Biochemist: The target is an NADP-dependent malic enzyme-like protein from Gallionella, possibly just one domain: MPHNHTAILYDHIRFLNSAMQTFQYQPTEQHRAALTATMKNYREAVSRGLAISRAIPPPLEPADNLSDYYRRELNEAMIQFKALPEDGWEALDRLTTGYIKAVQQGKIRP

The starting antibody Fv, with heavy (HC) and light (LC) chains each numbered sequentially: VH: QVQLVQSGAEVKKPGSSVKVSCKVSGGYVLHSYMNWVRQAPGQGLEWMGRIDFYDGTANYAQKFQGRVTITADESTSTAYMELSSLRSEDTAVYYCARQRHSYYLDIWGQGTMVTVSS VL: DIQMTQSPSSLSASVGDRVTITCQASQDIRYYLNWYQHKPGKAPNLLISDATTLQTGVPSRFSGSGSGTHFTFTISSLQPEDIATYYCQHGGRRLPWTFGQGTKLEIK

Backbone model:
């Protein structure tokens, strides 16, 4: 029988994108922690087998700026982590850390 | 579209060095590796090494350790492969190939022919 | 180092034929096996990543399967433009990455 967890990947992509926008616009410790929590929640959902989706968006357009680059790379890495969870976390963690540093260093503006 | 553009063909004498460039156009390289793969005439593909644009860490195949140096300049989105103490068996087409945050080579340069002859 | 052994080394087939190429790894590489097409005068082109994932823009007649140490690449109906040499390559965390010896595919 099919699992009833089928839409969870897109929900997590939306949660991450929203948390990124919030942190980028106002880079407080509270918003940084919320962003990190979004990734931990996604990791947990994948480990429980809850993140199932067949509706993968078409390939992303080339990035217009650094913020758009990180968003696209993180979304792609989330898809790859879901497919290969044992080896995909390192990429997500590196990208999330790099994004946070870029915002804190002022390389990404609101 | 993202493209990898390599420097032109080279003819070298044994014992000399060659440095091939690979420029990424149309995209960011920040969380990418640049891999170097060569193909000698009549032979298959051979992985030589890679560099991480993010932190500058390079890894080399043992066969080339001590003769190959791979570097990157993130500000120009360009990677370089330098092979020293050239021998005739180093005659090959040298490719750069991009690796994002996965374990495959998704975009390849056009190749650079390096000919080593007396 | 992980050795990749392709079979056959060369293959001649007719348009419309089903073509199968195999690749064996000397150690378990799970799903980290990629397939590349290399046409004369061109750069190699990634067709299939991680054993089964067809790359964007690659025709659906190409497919891959397998895991562990044994992998298969299939062209369901050979076309004239498929003349090339095909390579498997292991990925993953273990370096160096190595390619199979290649399979030269020709049309009868």
């Amino acid at each position: 029988m099919p699992h009833n967890h089928t839409a969870i990947l897109y929900d997590h992509i939306r949660f991450l994108n929203s948390a990124m926008q919030t942190f980028q616009y106002q880079p407080t410790e509270q918003h940084r922690a919320a962003l990190t929590a979004t990734m931990k929640n996604y990791r947990e959902a994948v480990s429980r087998g809850l993140a199932i989706s067949r509706a993968i968006p078409p390939p992303l357009e080339p990035a217009d700026n650094l913020s758009d680059y990180y968003r696209r790379e993180l979304n792609e890495a989330m898809i790859q982590f879901k497919a290969l969870p044992e080896d995909g976390w390192e990429a997500l963690d590196r990208l999330t850390t790099g994004y946070i540093k870029a915002v804190q260093q002022g390389k990404i503006r609101p | 579209q993202v493209q990898l553009v390599q420097s032109g063909a080279e003819v070298k004498k044994p014992g000399s060095s060659v440095k091939v460039s690979c420029k990424v156009s149309g995209g960011y390289v920040l969380h990418s590796y640049m891999n170097w793969v060569r193909q000698a005439p009549g032979q298959g593909l051979e992985w030589m090494g890679r560099i991480d644009f993010y932190d500058g860490t390079a890894n080399y195949a043992q066969k080339f350790q001590g003769r190959v140096t791979i570097t990157a300049d993130e500000s120009t989105s360009t990677a370089y492969m330098e092979l020293s103490s050239l021998r005739s068996e180093d005659t090959a087409v040298y490719y750069c190939a991009r690796q994002r945050h996965s374990y495959y080579l998704d975009i390849w340069g056009q190749g650079t022919m390096v000919t080593v002859s007396s | 180092d992980i050795q990749m052994t392709q079979s056959p080394s060369s293959l001649s087939a007719s348009v419309g034929d089903r073509v199968t190429i195999t690749c064996q790894a000397s150690q378990d590489i799970r799903y980290y096996l990629n397939w590349y097409q290399h046409k004369p005068g061109k750069a190699p082109n990634l067709l299939i990543s991680d054993a089964t994932t067809l790359q964007t823009g690659v025709p659906s007649r190409f497919s891959g399967s397998g895991s562990g140490t044994h992998f298969t690449f299939t062209i369901s109906s050979l076309q004239p433009e498929d003349i090339a040499t095909y390579y498997c390559q292991h990925g993953g965390r273990r370096l160096p990455w190595t390619f199979g010896q290649g399979t030269k595919l020709e049309i009868k």

Structural biologist: All structures and binding effects here are computed, not measured.

Biochemist: The first trial makes HC Y54S and HC S102D. HC Y54 packs against target R94, and HC S102 grazes target Q80. How do you rate these replacements for binding?

Structural biologist: Very harmful, by prediction. No reliable pose emerges. Removing a ring and adding a charge near an acidic surface are both plausible causes.

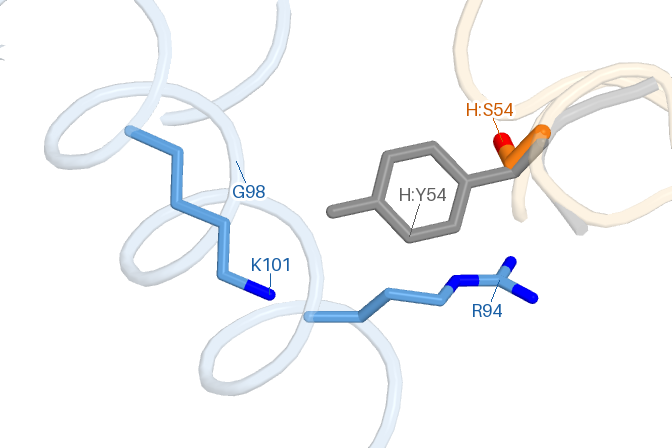
HC Y54S near target R94, G98 and K101, with old side chains gray, new ones orange and target residues blue. The close-ups each come from a single predicted structure, whose polar contacts are dashed; the discussion ignores those that don't recur across predictions.

Biochemist: Is binding lost with HC Y28R and HC L30F? In CDR-H1, HC Y28 contacts target A63, N65, L66 and Y69 and hydrogen-bonds to L66's backbone. HC L30 meets target Y69 and Y70.

Structural biologist: Yes, predicted binding declines steeply, leaving no trustworthy pose. Arginine may suit this largely nonpolar patch poorly, or phenylalanine may crowd it.

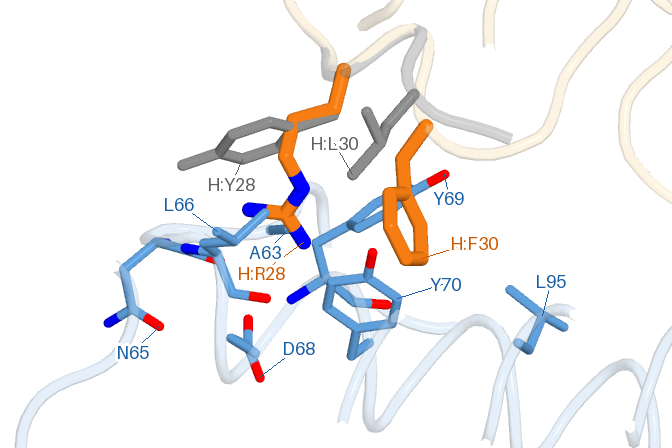
HC Y28R and L30F overlaid on the earlier pose, near target L66, Y69 and Y70.

Biochemist: I only have budget for improvements. Do HC Y54F, HC R100Y and LC R30G qualify? The tyrosine touches target R94, while the arginines pair with target E73 and with E86 and D87, respectively.

Structural biologist: They don't; predicted binding plunges, and placement is uncertain. Removing two positive charges facing acids probably hurts.

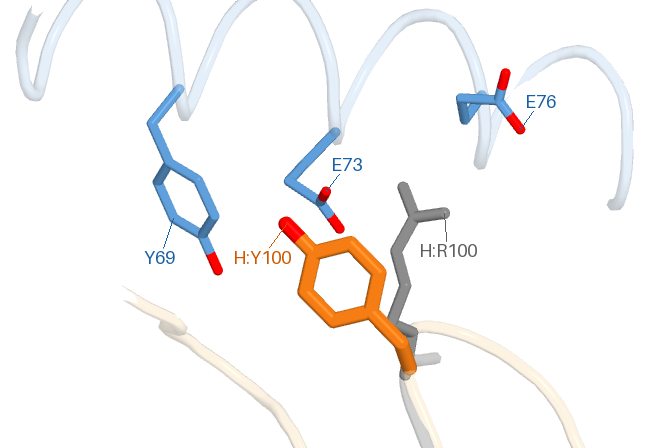
HC R100Y overlaid on the earlier pose, near target E73 and E76.

Biochemist: Rate HC Y28N, HC R100E and LC D50L as positive, negative or null. The old residues hold the target's L66 patch, pair with E73 and brush L84, respectively.

Structural biologist: Strongly negative for predicted affinity, without a dependable pose. Glutamate could repel target E73, and asparagine offers less packing surface than tyrosine.

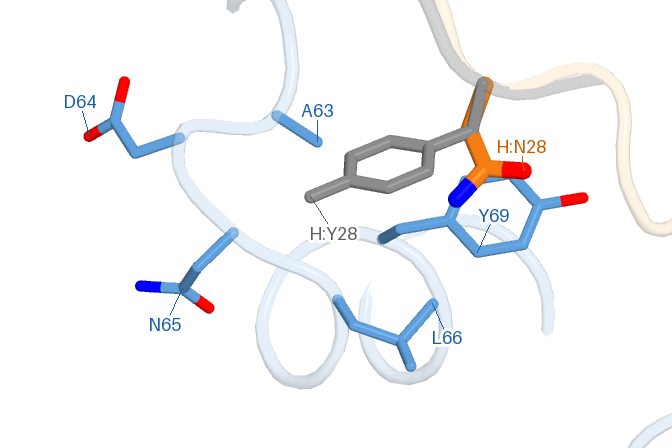
HC Y28N overlaid on the earlier pose, near target N65, L66 and Y69.

Biochemist: Does binding rise when HC Y28N accompanies HC H31K? Beside the tyrosine's patch, HC H31 contacts target Y69, Y70 and L95, hydrogen-bonding to both tyrosines.

Structural biologist: No, it's predicted to fall sharply, with no credible pose. The missing ring may matter, as may putting a charge among hydrophobic residues.

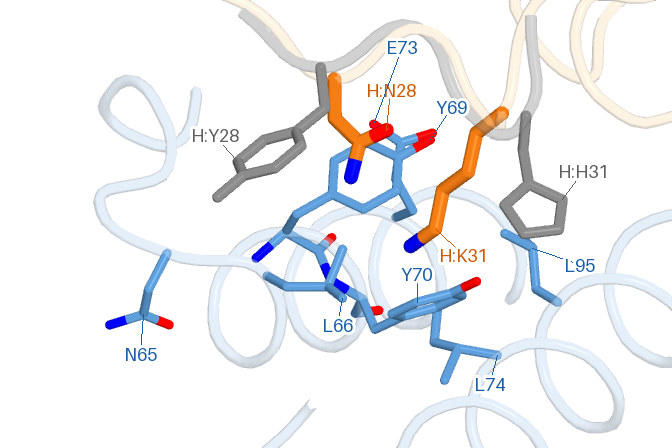
HC H31K and Y28N overlaid on the earlier pose, near target L66, Y69, Y70 and L95.

Biochemist: How does HC L30I rate alone? The leucine rests on target Y69 and Y70.

Structural biologist: Beneficial, the model suggests, so it becomes the incumbent. Isoleucine keeps the Y69 contact, and HC S102 gains a hydrogen bond to target Q80. Branching nearer the backbone may seat the loop differently, but the local contacts don't explain the gain.

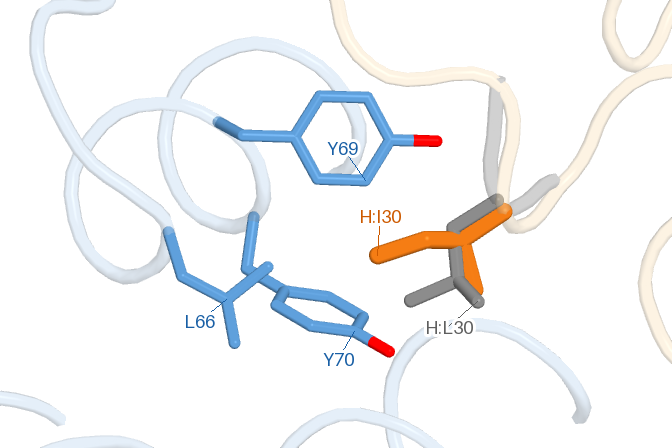
HC L30I beside target L66, Y69 and Y70.

Biochemist: Is binding lost with HC I30L, HC R100S and HC Y103L? Respectively, these positions now touch target Y69, pair with E73 and E76, and skim D87.

Structural biologist: Yes, heavily, in the prediction. HC L30 regains target Y70, but HC S100 forms no salt bridges, HC L103 lacks steady contact, and hydrogen bonds to target Q80 disappear. Lost charge pairing probably compounds undoing the helpful isoleucine.

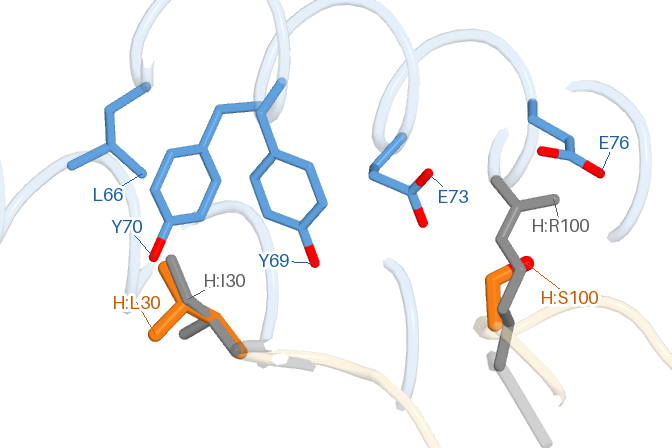
HC I30L and R100S near target Y69, Y70, E73 and E76.

Biochemist: Do HC Y28P and HC Y54F earn a place in my budget? HC Y28 grips target N65, L66 and Y69; HC Y54 only grazes target R94, G98 and K101.

Structural biologist: They don't; computed binding drops a long way. Phenylalanine packs against target R94, but proline retains only target Y69. Losing the tyrosine's reach and its bond to L66's backbone is a likely contributor.

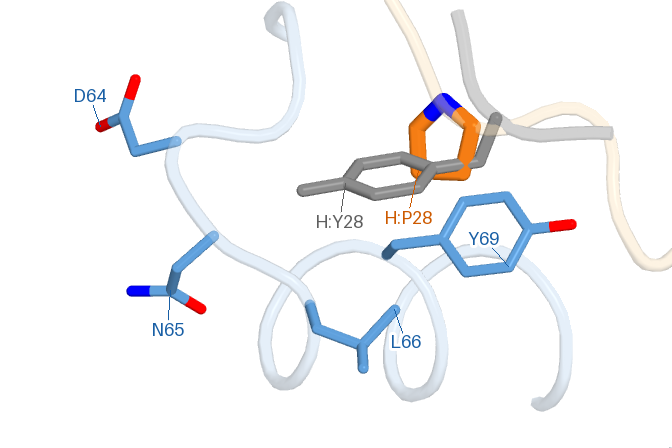
HC Y28P beside target N65, L66 and Y69.

Biochemist: Positive, negative or null for HC Y28H, HC I30T and HC Y54M? The first two positions share target Y69, and the third lies lightly against R94.

Structural biologist: Strongly negative, as modelled, with no convincing pose. Smaller, more polar residues may cover target Y69 poorly, though no single replacement can be blamed.

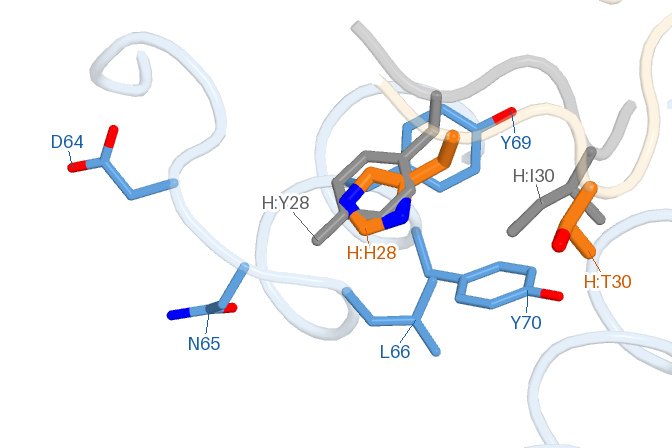
HC Y28H and I30T near target L66, Y69 and Y70.

Biochemist: Determine whether binding rises after HC D52G, HC R100K and HC S102L. In order, the old residues pair with target R94, pair with E73 and E76, and hydrogen-bond to Q80.

Structural biologist: No, predicted binding stays about flat, so the incumbent stands. Lysine keeps both salt bridges, suggesting that charge is what counts there. Glycine loses target R94, while leucine trades Q80 for packing on L84; gains and losses may cancel.

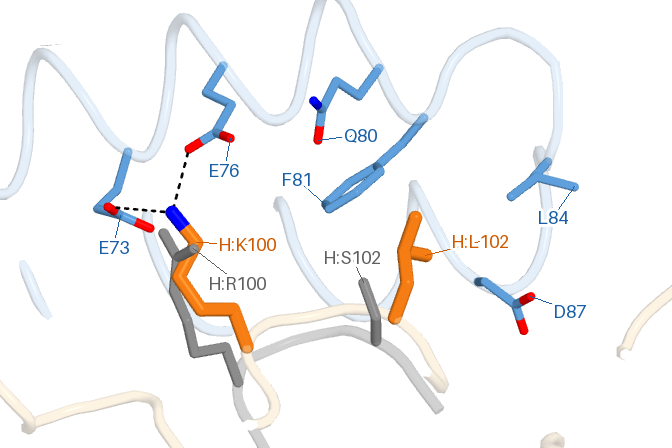
HC R100K and S102L near target E73, E76, Q80 and L84.

Biochemist: Rate HC H31M with LC Y32H. The histidine sits against target Y69, Y70 and L95; the tyrosine packs against and hydrogen-bonds to target D87.

Structural biologist: Likely beneficial in the model, and both enter the incumbent. Methionine gives up the hydrogen bond to target Y70 but extends its packing to R94 and G98, with backbone hydrogen bonds to Y69 and R94. LC H32 still bonds to target D87. A flexible, nonpolar chain plausibly fills the space between target helices better, though neither replacement is isolated.

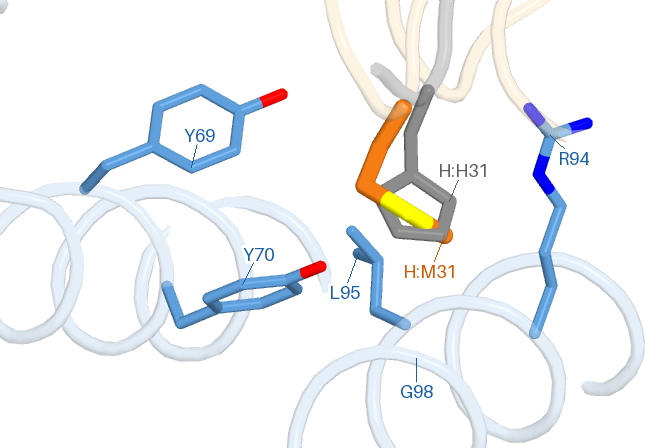
HC H31M among target Y69, Y70, R94, L95 and G98.

Biochemist: Does HC S32L cost binding? The serine scarcely reaches target Y69 and R94.

Structural biologist: No, predicted binding is roughly preserved, and the incumbent stays. Leucine only brushes target R94, and neighboring HC M31 and HC Y33 each lose a hydrogen bond. This position seems too peripheral to reward bulk.

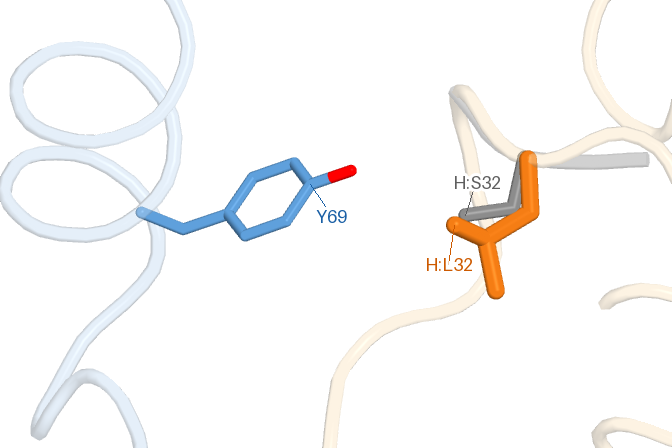
HC S32L near target Y69.

Biochemist: Are HC I30T and LC R30M worth funding? The isoleucine now contacts target Y69 and Y70, and the arginine pairs with target E86.

Structural biologist: No, modelled binding is about level, so neither is kept. Threonine, branched like isoleucine, retains target Y69. Methionine loses the salt bridge, which appears dispensable here.

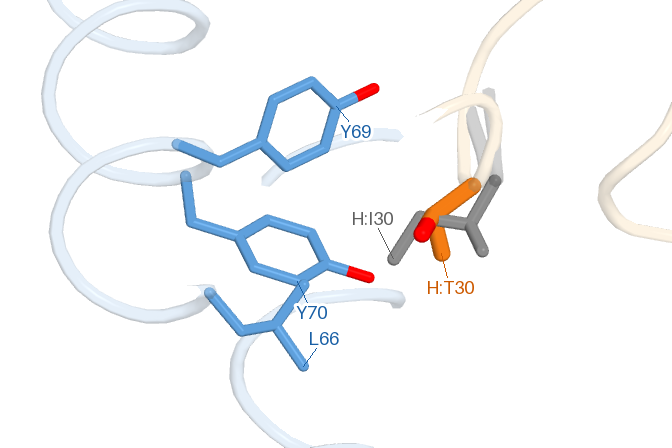
HC I30T beside target L66, Y69 and Y70.

Biochemist: Which way does affinity go with HC Y28F, HC Y33D and LC Y31L? These tyrosines respectively hydrogen-bond to target L66's backbone, bond to and pack against R94, and rest on L84.

Structural biologist: Down, by prediction. Aspartate forms a salt bridge with target R94, but leucine barely reaches L84. Phenylalanine keeps most of its packing yet cannot bond to target L66, hinting that the hydroxyl matters.

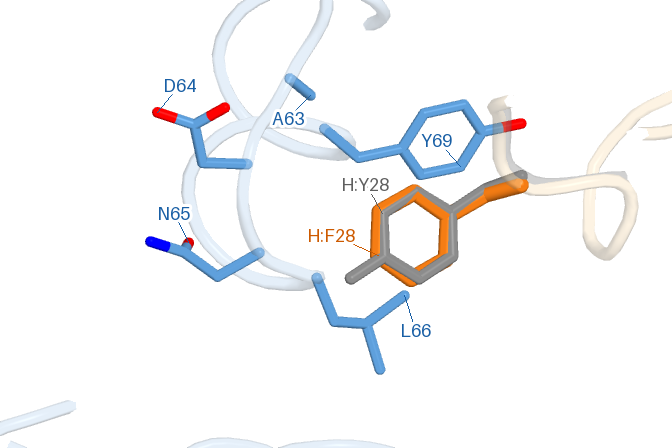
HC Y28F beside target A63, N65, L66 and Y69.

Biochemist: Does binding rise after HC R98D and LC Y31E? The arginine has no steady target contact; the tyrosine lies on target L84.

Structural biologist: No, computed binding falls sharply. Glutamate still touches target L84 and aspartate makes no lasting contact, but HC Y28 loses its bond to target L66. Added negative charge may repel the acidic surface, or the reversal at CDR-H3's base may distort that loop.

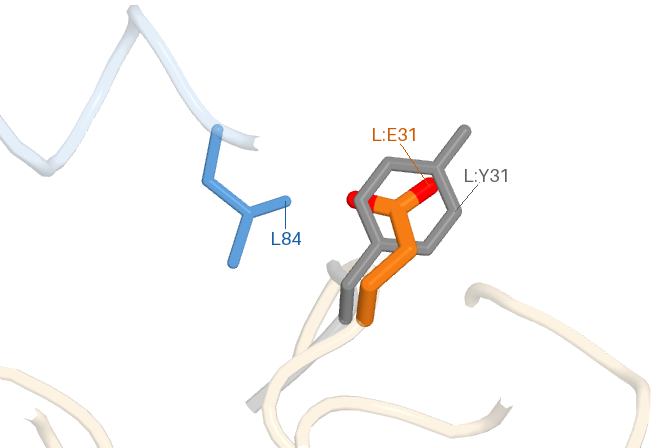
LC Y31E beside target L84.

Biochemist: Rate HC H101F, HC Y103F and LC R93K. In CDR-H3, HC H101 hydrogen-bonds to target E73 and Q80 and touches E76, A77 and L95. HC Y103 contacts target D87, as does LC R93, which also pairs with target E90.

Structural biologist: Beneficial, according to the prediction; all three join the incumbent. HC F101 packs against the same five target residues without hydrogen bonds, HC F103 keeps target D87, and lysine keeps the E90 salt bridge. A nonpolar ring may suit target A77 and L95 better, but credit belongs to the set.

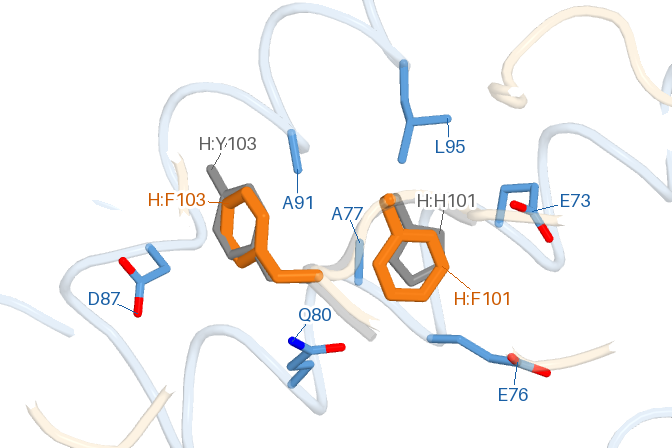
HC H101F and Y103F near target A77, Q80, D87 and L95.

Biochemist: Is binding lost with HC D52E and LC Y31R? The aspartate pairs with target R94; the tyrosine contacts target L84 and hydrogen-bonds to D87.

Structural biologist: No, a gain is predicted, and both carry forward. Glutamate maintains the salt bridge, and arginine packs on target L84 without the D87 bond. Longer reach, or positive charge near target E86 and D87, might help, though the contacts don't settle it.

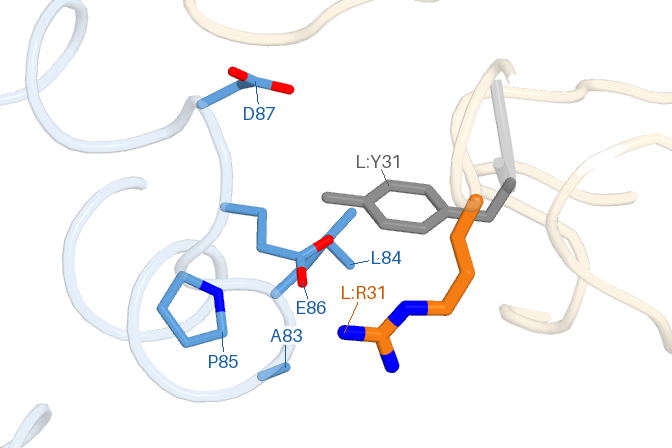
LC Y31R near target L84, E86 and D87.

Biochemist: Do HC F101G, LC R30T and LC K93R qualify for my budget? The ring nestles against target A77, L95 and their neighbors. The arginine pairs with target D87, and the lysine with D87 and E90.

Structural biologist: They don't; expected binding drops severely. Glycine merely skims target A91, threonine loses steady contact, and LC R93 pairs only with target E90. HC R100 also loses its salt bridge to target E76. Emptying the ring's site is probably the main cost.

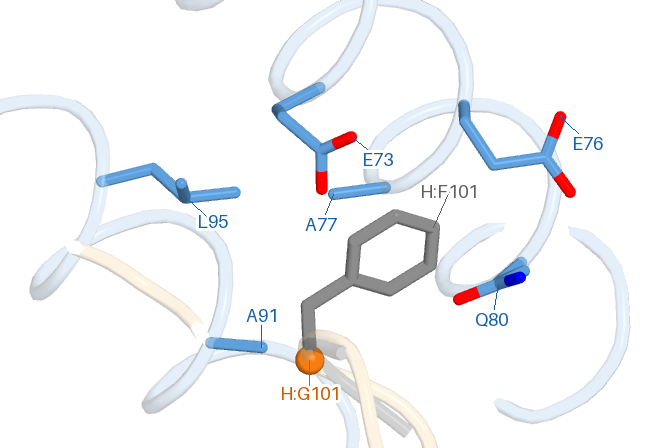
HC F101G amid target E73, E76, A77, Q80, A91 and L95.

Biochemist: Which design is best overall?

Structural biologist: The incumbent carrying HC L30I, H31M, D52E, H101F and Y103F with LC Y31R, Y32H and R93K. Its interface is confidently modelled, and predicted binding far exceeds the start's: VH: QVQLVQSGAEVKKPGSSVKVSCKVSGGYVIMSYMNWVRQAPGQGLEWMGRIEFYDGTANYAQKFQGRVTITADESTSTAYMELSSLRSEDTAVYYCARQRFSFYLDIWGQGTMVTVSS VL: DIQMTQSPSSLSASVGDRVTITCQASQDIRRHLNWYQHKPGKAPNLLISDATTLQTGVPSRFSGSGSGTHFTFTISSLQPEDIATYYCQHGGKRLPWTFGQGTKLEIK

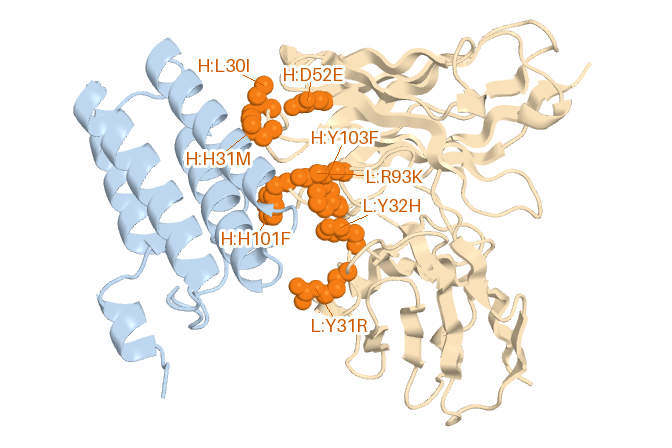
The final complex, target pale blue and binder pale orange, with side chains that differ from the start as orange spheres.

Biochemist: So what does this target want?

Structural biologist: The predictions favor nonpolar packing flanked by complementary charges. Keep tyrosine at HC 28 for target L66 and Y69, isoleucine at HC 30 against Y69, methionine at HC 31 reaching Y70, R94 and L95, and phenylalanine at HC 101 over A77 and L95.

Around these, they favor arginine or lysine at HC 100 for target E73 and E76, lysine at LC 93 for D87 and E90, and glutamate at HC 52 for R94. Arginine at LC 31 fits over target L84, while histidine at LC 32 and phenylalanine at HC 103 meet D87.

Avoid removing the positive charge at HC 100, emptying HC 101, adding acids near the target's acidic patches, or replacing HC Y28 or HC Y54. Those warnings all come from combined replacements, so each position's share remains an inference.